User: The target is large ribosomal subunit protein mL49.

Target sequence: MRPRGLLKNARALTTSSVAASSSAPLQLAYDVPRNSNGSLPVYTDIRNGGTRHLTLIRNVEGNATRLADDIQQTLFPADSSEAARLKIRVHQNRHLILSGGRWKHSVVEWLSTKGF

Starting minibinder: GALRLARRILRELRRAYRRGGRLSRRERRRLRRLYERLRREEPEKEDFYIMLAMIAQDGEIVWEEAKADFRKAFPELNEEITEIERAEAEADQ

Co-folded model of the target and the binder:
Amino acid sequence: MRPRGLLKNARALTTSSVAASSSAPLQLAYDVPRNSNGSLPVYTDIRNGGTRHLTLIRNVEGNATRLADDIQQTLFPADSSEAARLKIRVHQNRHLILSGGRWKHSVVEWLSTKGF
Amino acid sequence: GALRLARRILRELRRAYRRGGRLSRRERRRLRRLYERLRREEPEKEDFYIMLAMIAQDGEIVWEEAKADFRKAFPELNEEITEIERAEAEADQ
């Protein structure tokens, strides 16, 4: 049986540690549930006639601000040009709007390495 | 005008929400055409269009957030949204 998206995220961490219950209840302060097609909810929105790109992360559960902070700090090396260009805004505590570049592939890869 | 387009979009999202909260591929394409037309008339409402773009991408409607975005972007729709919420409360009994 394949684990579900939320179960996969939490159960993958729990399985690695063998503990079913964590003593650190906020180890994952957020969750990024897959959409109804089974894909991560990461989308590109193109504005200004194609010259400006947004990367959108939709329907974050839990602490979306913490997710934004984690991505800002770890998506790229801190001294990279990508880290300097990356801008993240949180909308309605549930959605992230990333600008400053084309970040979809990097974000999908980053989320996958976190177990989402 | 812009208000008529916004009201059209609100009603289309409500209809899809009542069916189960997901837009078909055709409905997503129409949503994009409607909000791009509206954006040409009211270009400063960026957060509103970003939220509609999110819905158009995967078809899923977070209805409470959609209503809140409509109230913020188009206060003229507040009475209609309040009537919708009254009807929703009656259905939840």

All structures and binding effects here are model predictions, not experimental findings.

What does the binder edit E46L do?

Advisor: This design is inferior by the score. E46, in helix 3, only grazes target R47, and with leucine the binder has no reliable placement. Even at that distance, a negative charge may help near the arginine.

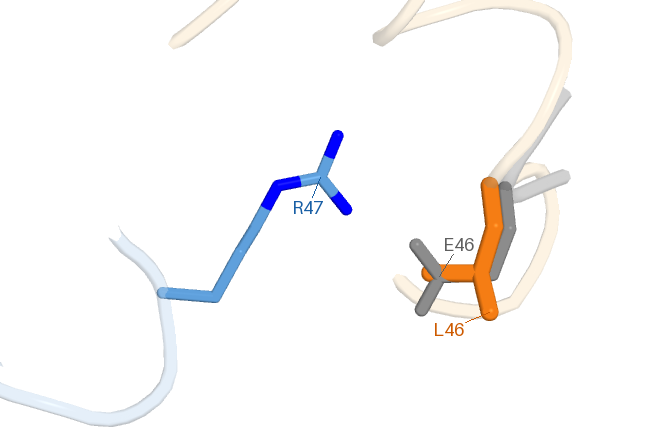
E46L beside target R47, with the old side chain gray, the new one orange and target residues blue. In every panel, a dashed line is a polar contact in that particular model; the discussion ignores those that don't recur across predictions.

User: What about E60P?

Advisor: By the score, it is inferior to the start. Proline keeps this loop position's backbone hydrogen bond to target R58 but loses both bonds to target S36. Binder A53 gains packing against target D45, while binder D58 loses its contacts with target Y43 and its packing on R58. Proline's rigidity may disturb the neighbouring residues.

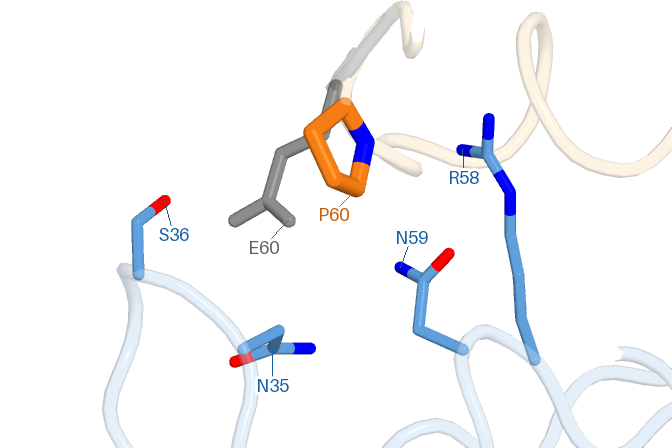
E60P with target N35, S36, R58 and N59.

User: And M54L together with E65S?

Advisor: The pair is inferior by the score, and its pose is uncertain. M54, in helix 3, lies against target L56, R58 and H95. E65, in helix 4, touches target Q92, hydrogen-bonds to H95 and forms a salt bridge with R94. Branched leucine may fit poorly, or serine may be too short; their effects cannot be separated.

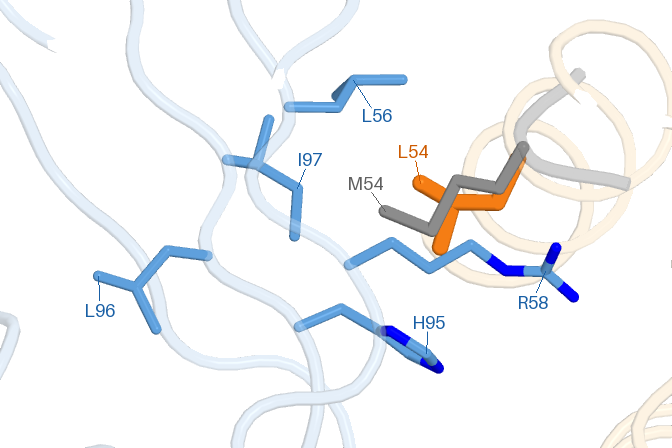
M54L among target L56, R58, H95 and I97.

User: How does D69K fare?

Advisor: It is far inferior by the score. D69, in helix 4, hydrogen-bonds to target Q92, and the lysine design finds no dependable pose. Lysine cannot accept that bond, and its charge probably suits this arginine-rich surface poorly.

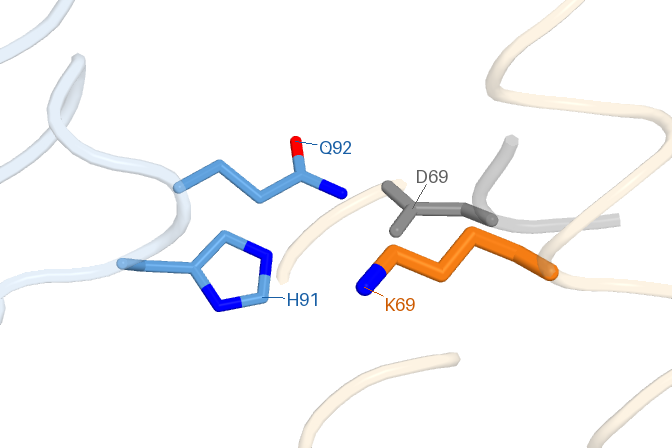
D69K near target H91 and Q92.

User: What if D58T is combined with D69R?

Advisor: The result is far inferior by the score, with no settled pose. D58, in helix 3, rests against target Y43 and R58, hydrogen-bonding to the first and pairing charges with the second. Replacing it and D69 removes two acids facing a basic surface, though either edit could dominate.

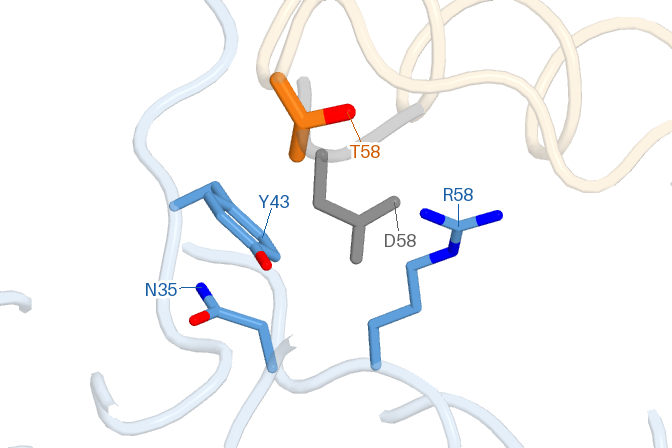
D58T with target N35, Y43 and R58.

User: What happens with E60A?

Advisor: The score is essentially unchanged, so the start remains the working design. Alanine loses the hydrogen bonds to target S36 and keeps the backbone bond to target R58. The S36 bonds therefore look dispensable, suggesting that proline's cost comes from something else, such as loop geometry.

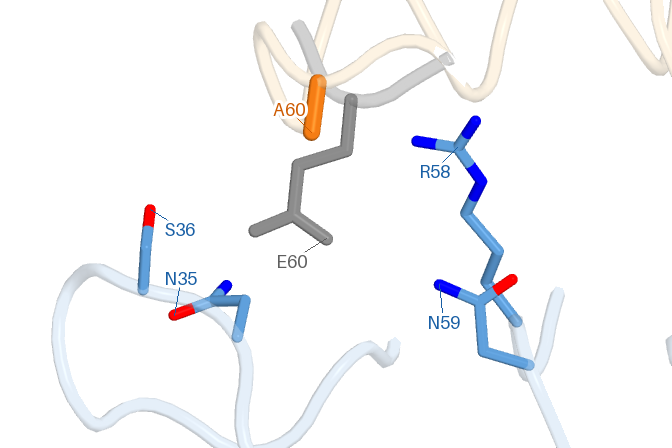
E60A with target N35, S36, R58 and N59.

User: And V62D?

Advisor: This design is superior by the score and becomes the working design. The loop valine only brushes target R58, N59 and R94, whereas aspartate forms a salt bridge with R94. Turning a marginal nonpolar contact into a charge pair likely explains the gain.

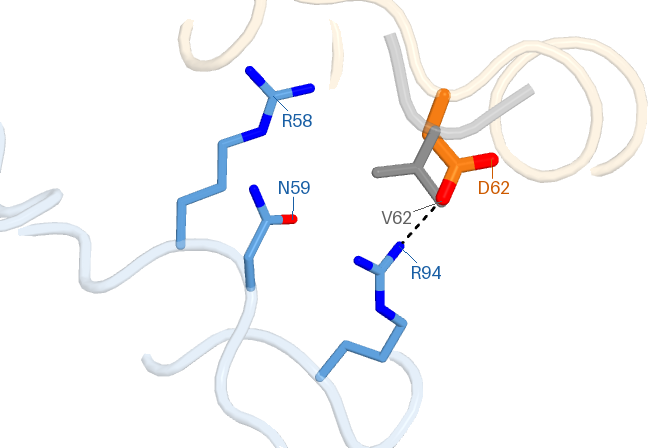
V62D near target R58, N59 and R94.

User: What does R39K do on that background?

Advisor: It makes the design inferior by the score. Both arginine and lysine at this helix 2 position put a positive charge near target R47, so the contacts do not explain the difference.

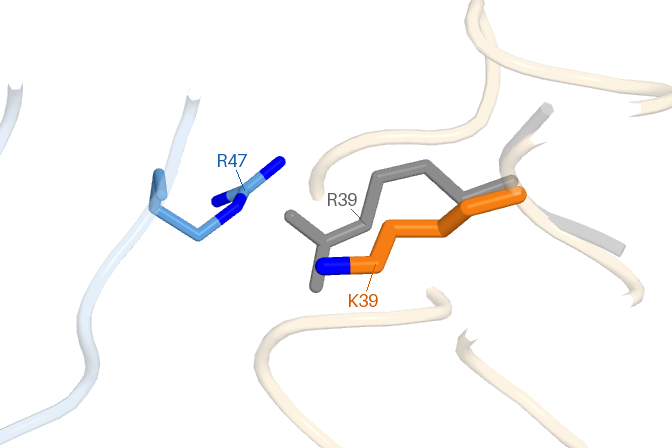
R39K beside target R47.

User: How about Q57N with K72R?

Advisor: Together they are superior by the score, and both join V62D in the working design. In helix 3, the shorter N57 still leans on target Y43 but loses glutamine's hydrogen bond to the backbone of target T44. In helix 4, R72 just reaches target Q92, where lysine has no lasting contact. Neither change clearly explains the gain, and neither can be credited alone.

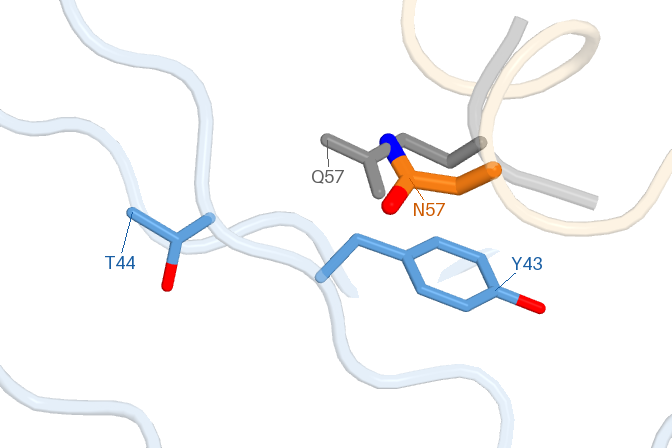
Q57N with target Y43 and T44.

User: What comes of E83R plus I84L?

Advisor: The design is about level by the score, and the edits are not kept. Both positions lie in helix 5, with no sustained target contact before or after.

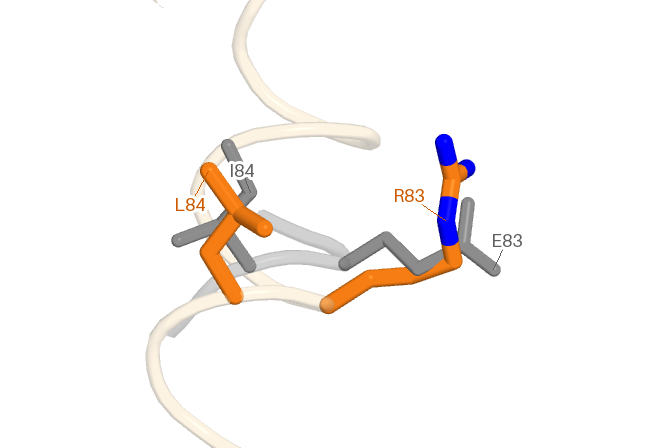
E83R and I84L, with no target residue close enough to draw.

User: And I84L alone?

Advisor: It is comparable by the score, so the working design stays. Neither side chain engages the target, and the result suggests that the paired edits are not masking opposite effects.

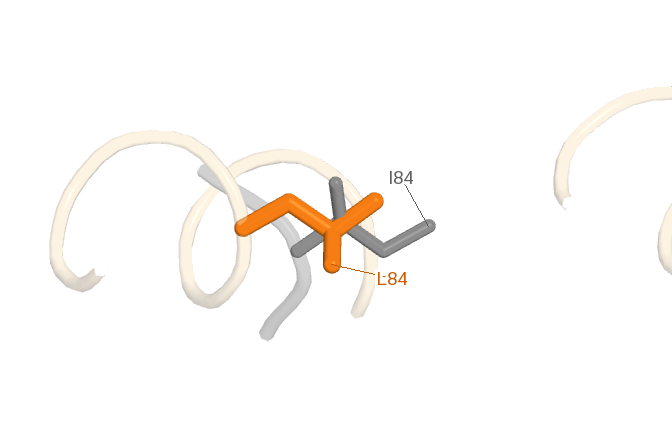
I84L, with no target residue near enough to show.

User: What does D62I do?

Advisor: By the score, it is far inferior. Isoleucine cannot make the loop's salt bridge with target R94, and the binder's placement becomes uncertain. Valine also lacks that bridge yet allows a pose, so isoleucine's extra bulk may add to the cost.

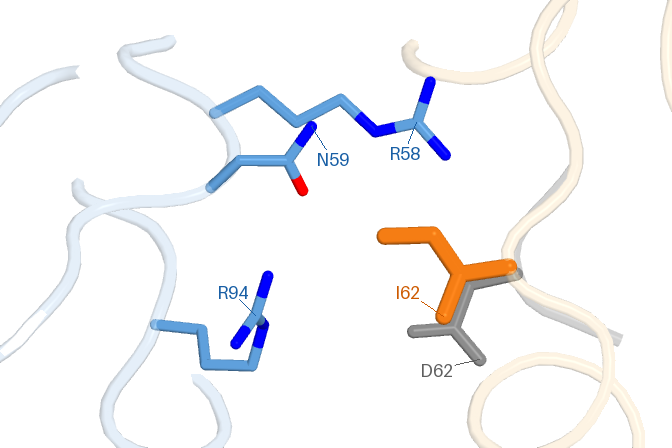
D62I near target R58, N59 and R94.

User: How does E60Q compare?

Advisor: It is inferior to the working design by the score. Glutamine keeps the hydrogen bond to target S36's side chain and the backbone bond to target R58, but loses the bond to S36's backbone. Binder E65 also loses its salt bridge with target R94. Since alanine is tolerated in the starting design, this indirect loss is a likelier cause than the missing charge itself.

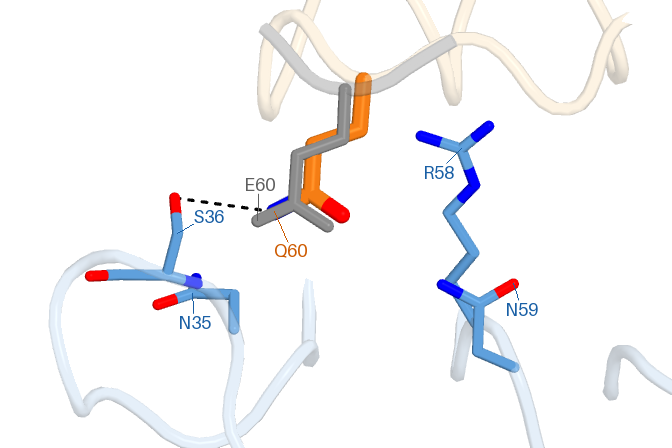
E60Q with target N35, S36, R58 and N59.

User: What about A53E?

Advisor: That design is far inferior by the score. A53, in helix 3, sits against target D45, and no trustworthy pose emerges with glutamate. A larger, negative side chain probably both crowds and repels the aspartate.

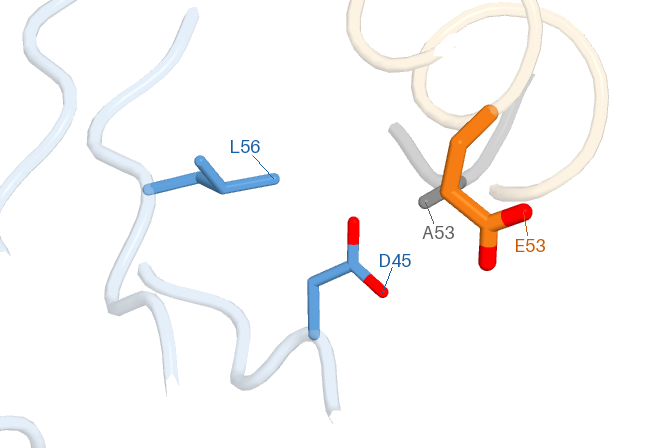
A53E beside target D45 and L56.

User: And I61A?

Advisor: It comes out far inferior by the score. This loop isoleucine has no persistent target contact, yet alanine leaves the pose unresolved. Interface contacts do not explain this; I61 may support the binder's own fold around the loop.

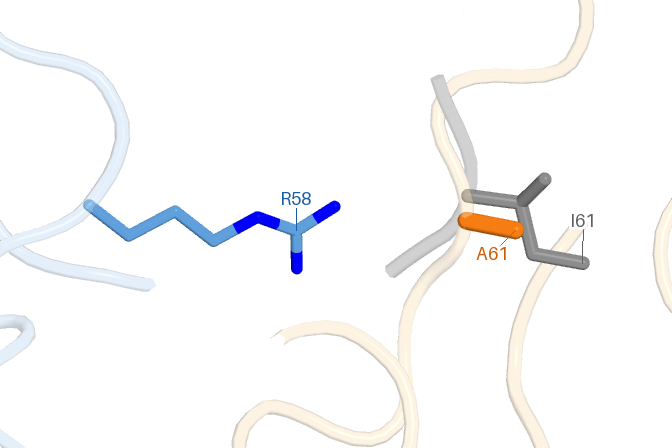
I61A near target R58.

User: What is the effect of D58Y?

Advisor: The score rates it far inferior, and the binder cannot be placed reliably. Aspartate's hydrogen bond to target Y43 and salt bridge with target R58 seem to need a short acid, which a bulky, neutral ring cannot imitate.

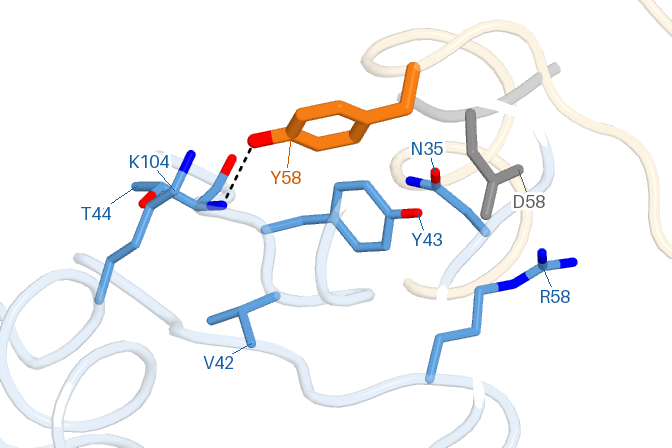
D58Y among target N35, Y43, T44 and R58.

User: How do D47L and D58V fare together?

Advisor: They are far inferior by the score, with no convincing pose. D47, in helix 3, forms a salt bridge with target R89 and rests on H91, while D58 engages target Y43 and R58. Nonpolar replacements can make neither salt bridge, a plausible cause, though D47's share is unknown.

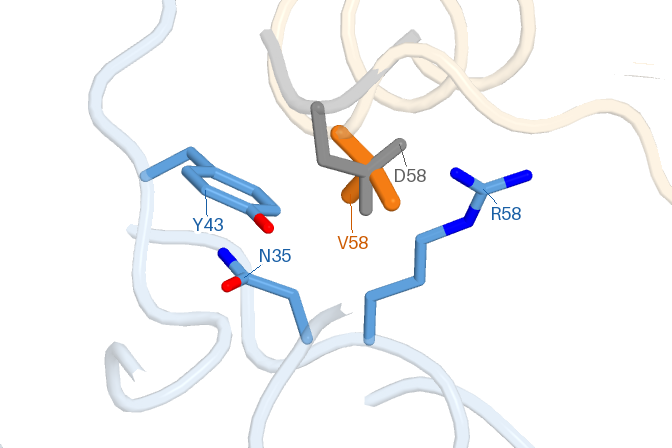
D58V laid onto the earlier design's pose, with target N35, Y43 and R58.

User: Which design is best overall, and what does this target want?

Advisor: The best carries V62D, Q57N and K72R. It is far superior to the start by the score, and its interface is confidently predicted.

Final sequence: GALRLARRILRELRRAYRRGGRLSRRERRRLRRLYERLRREEPEKEDFYIMLAMIANDGEIDWEEAKADFRRAFPELNEEITEIERAEAEADQ

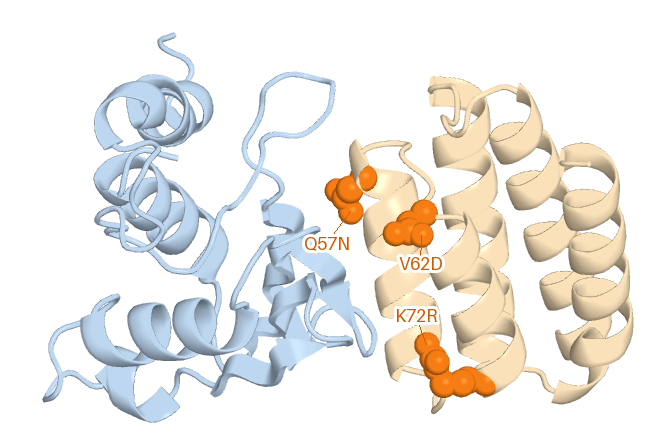
The final complex, with the target pale blue, the binder pale orange and side chains that differ from the start as orange spheres.

The predictions favor acidic side chains facing the target's basic strands. The clearest cases are binder D58 at target Y43 and R58, D62 at target R94, and D69 at target Q92. Binder E46, D47 and E65 add salt bridges with target R47, R89 and R94, respectively, although only E46 is edited alone.

Helix 3 supplies the modelled packing: I50 against target L54, L56 and I97, M54 against target L56, R58 and H95, and a small A53 against target D45. Binder N57, on target Y43, is favored together with R72. The predictions also favor keeping binder I61 and R39, the latter pairing with target D45 in the final complex. Binder position 60 bonds to target R58 through its backbone and accepts glutamate or alanine, while the helix 5 edits make little difference.

For predicted binding, avoid positive charge at binder position 69, nonpolar or aromatic replacements for the acids at 46, 58 and 62, a large acid at 53, proline or glutamine at 60, and trimming I61 to alanine.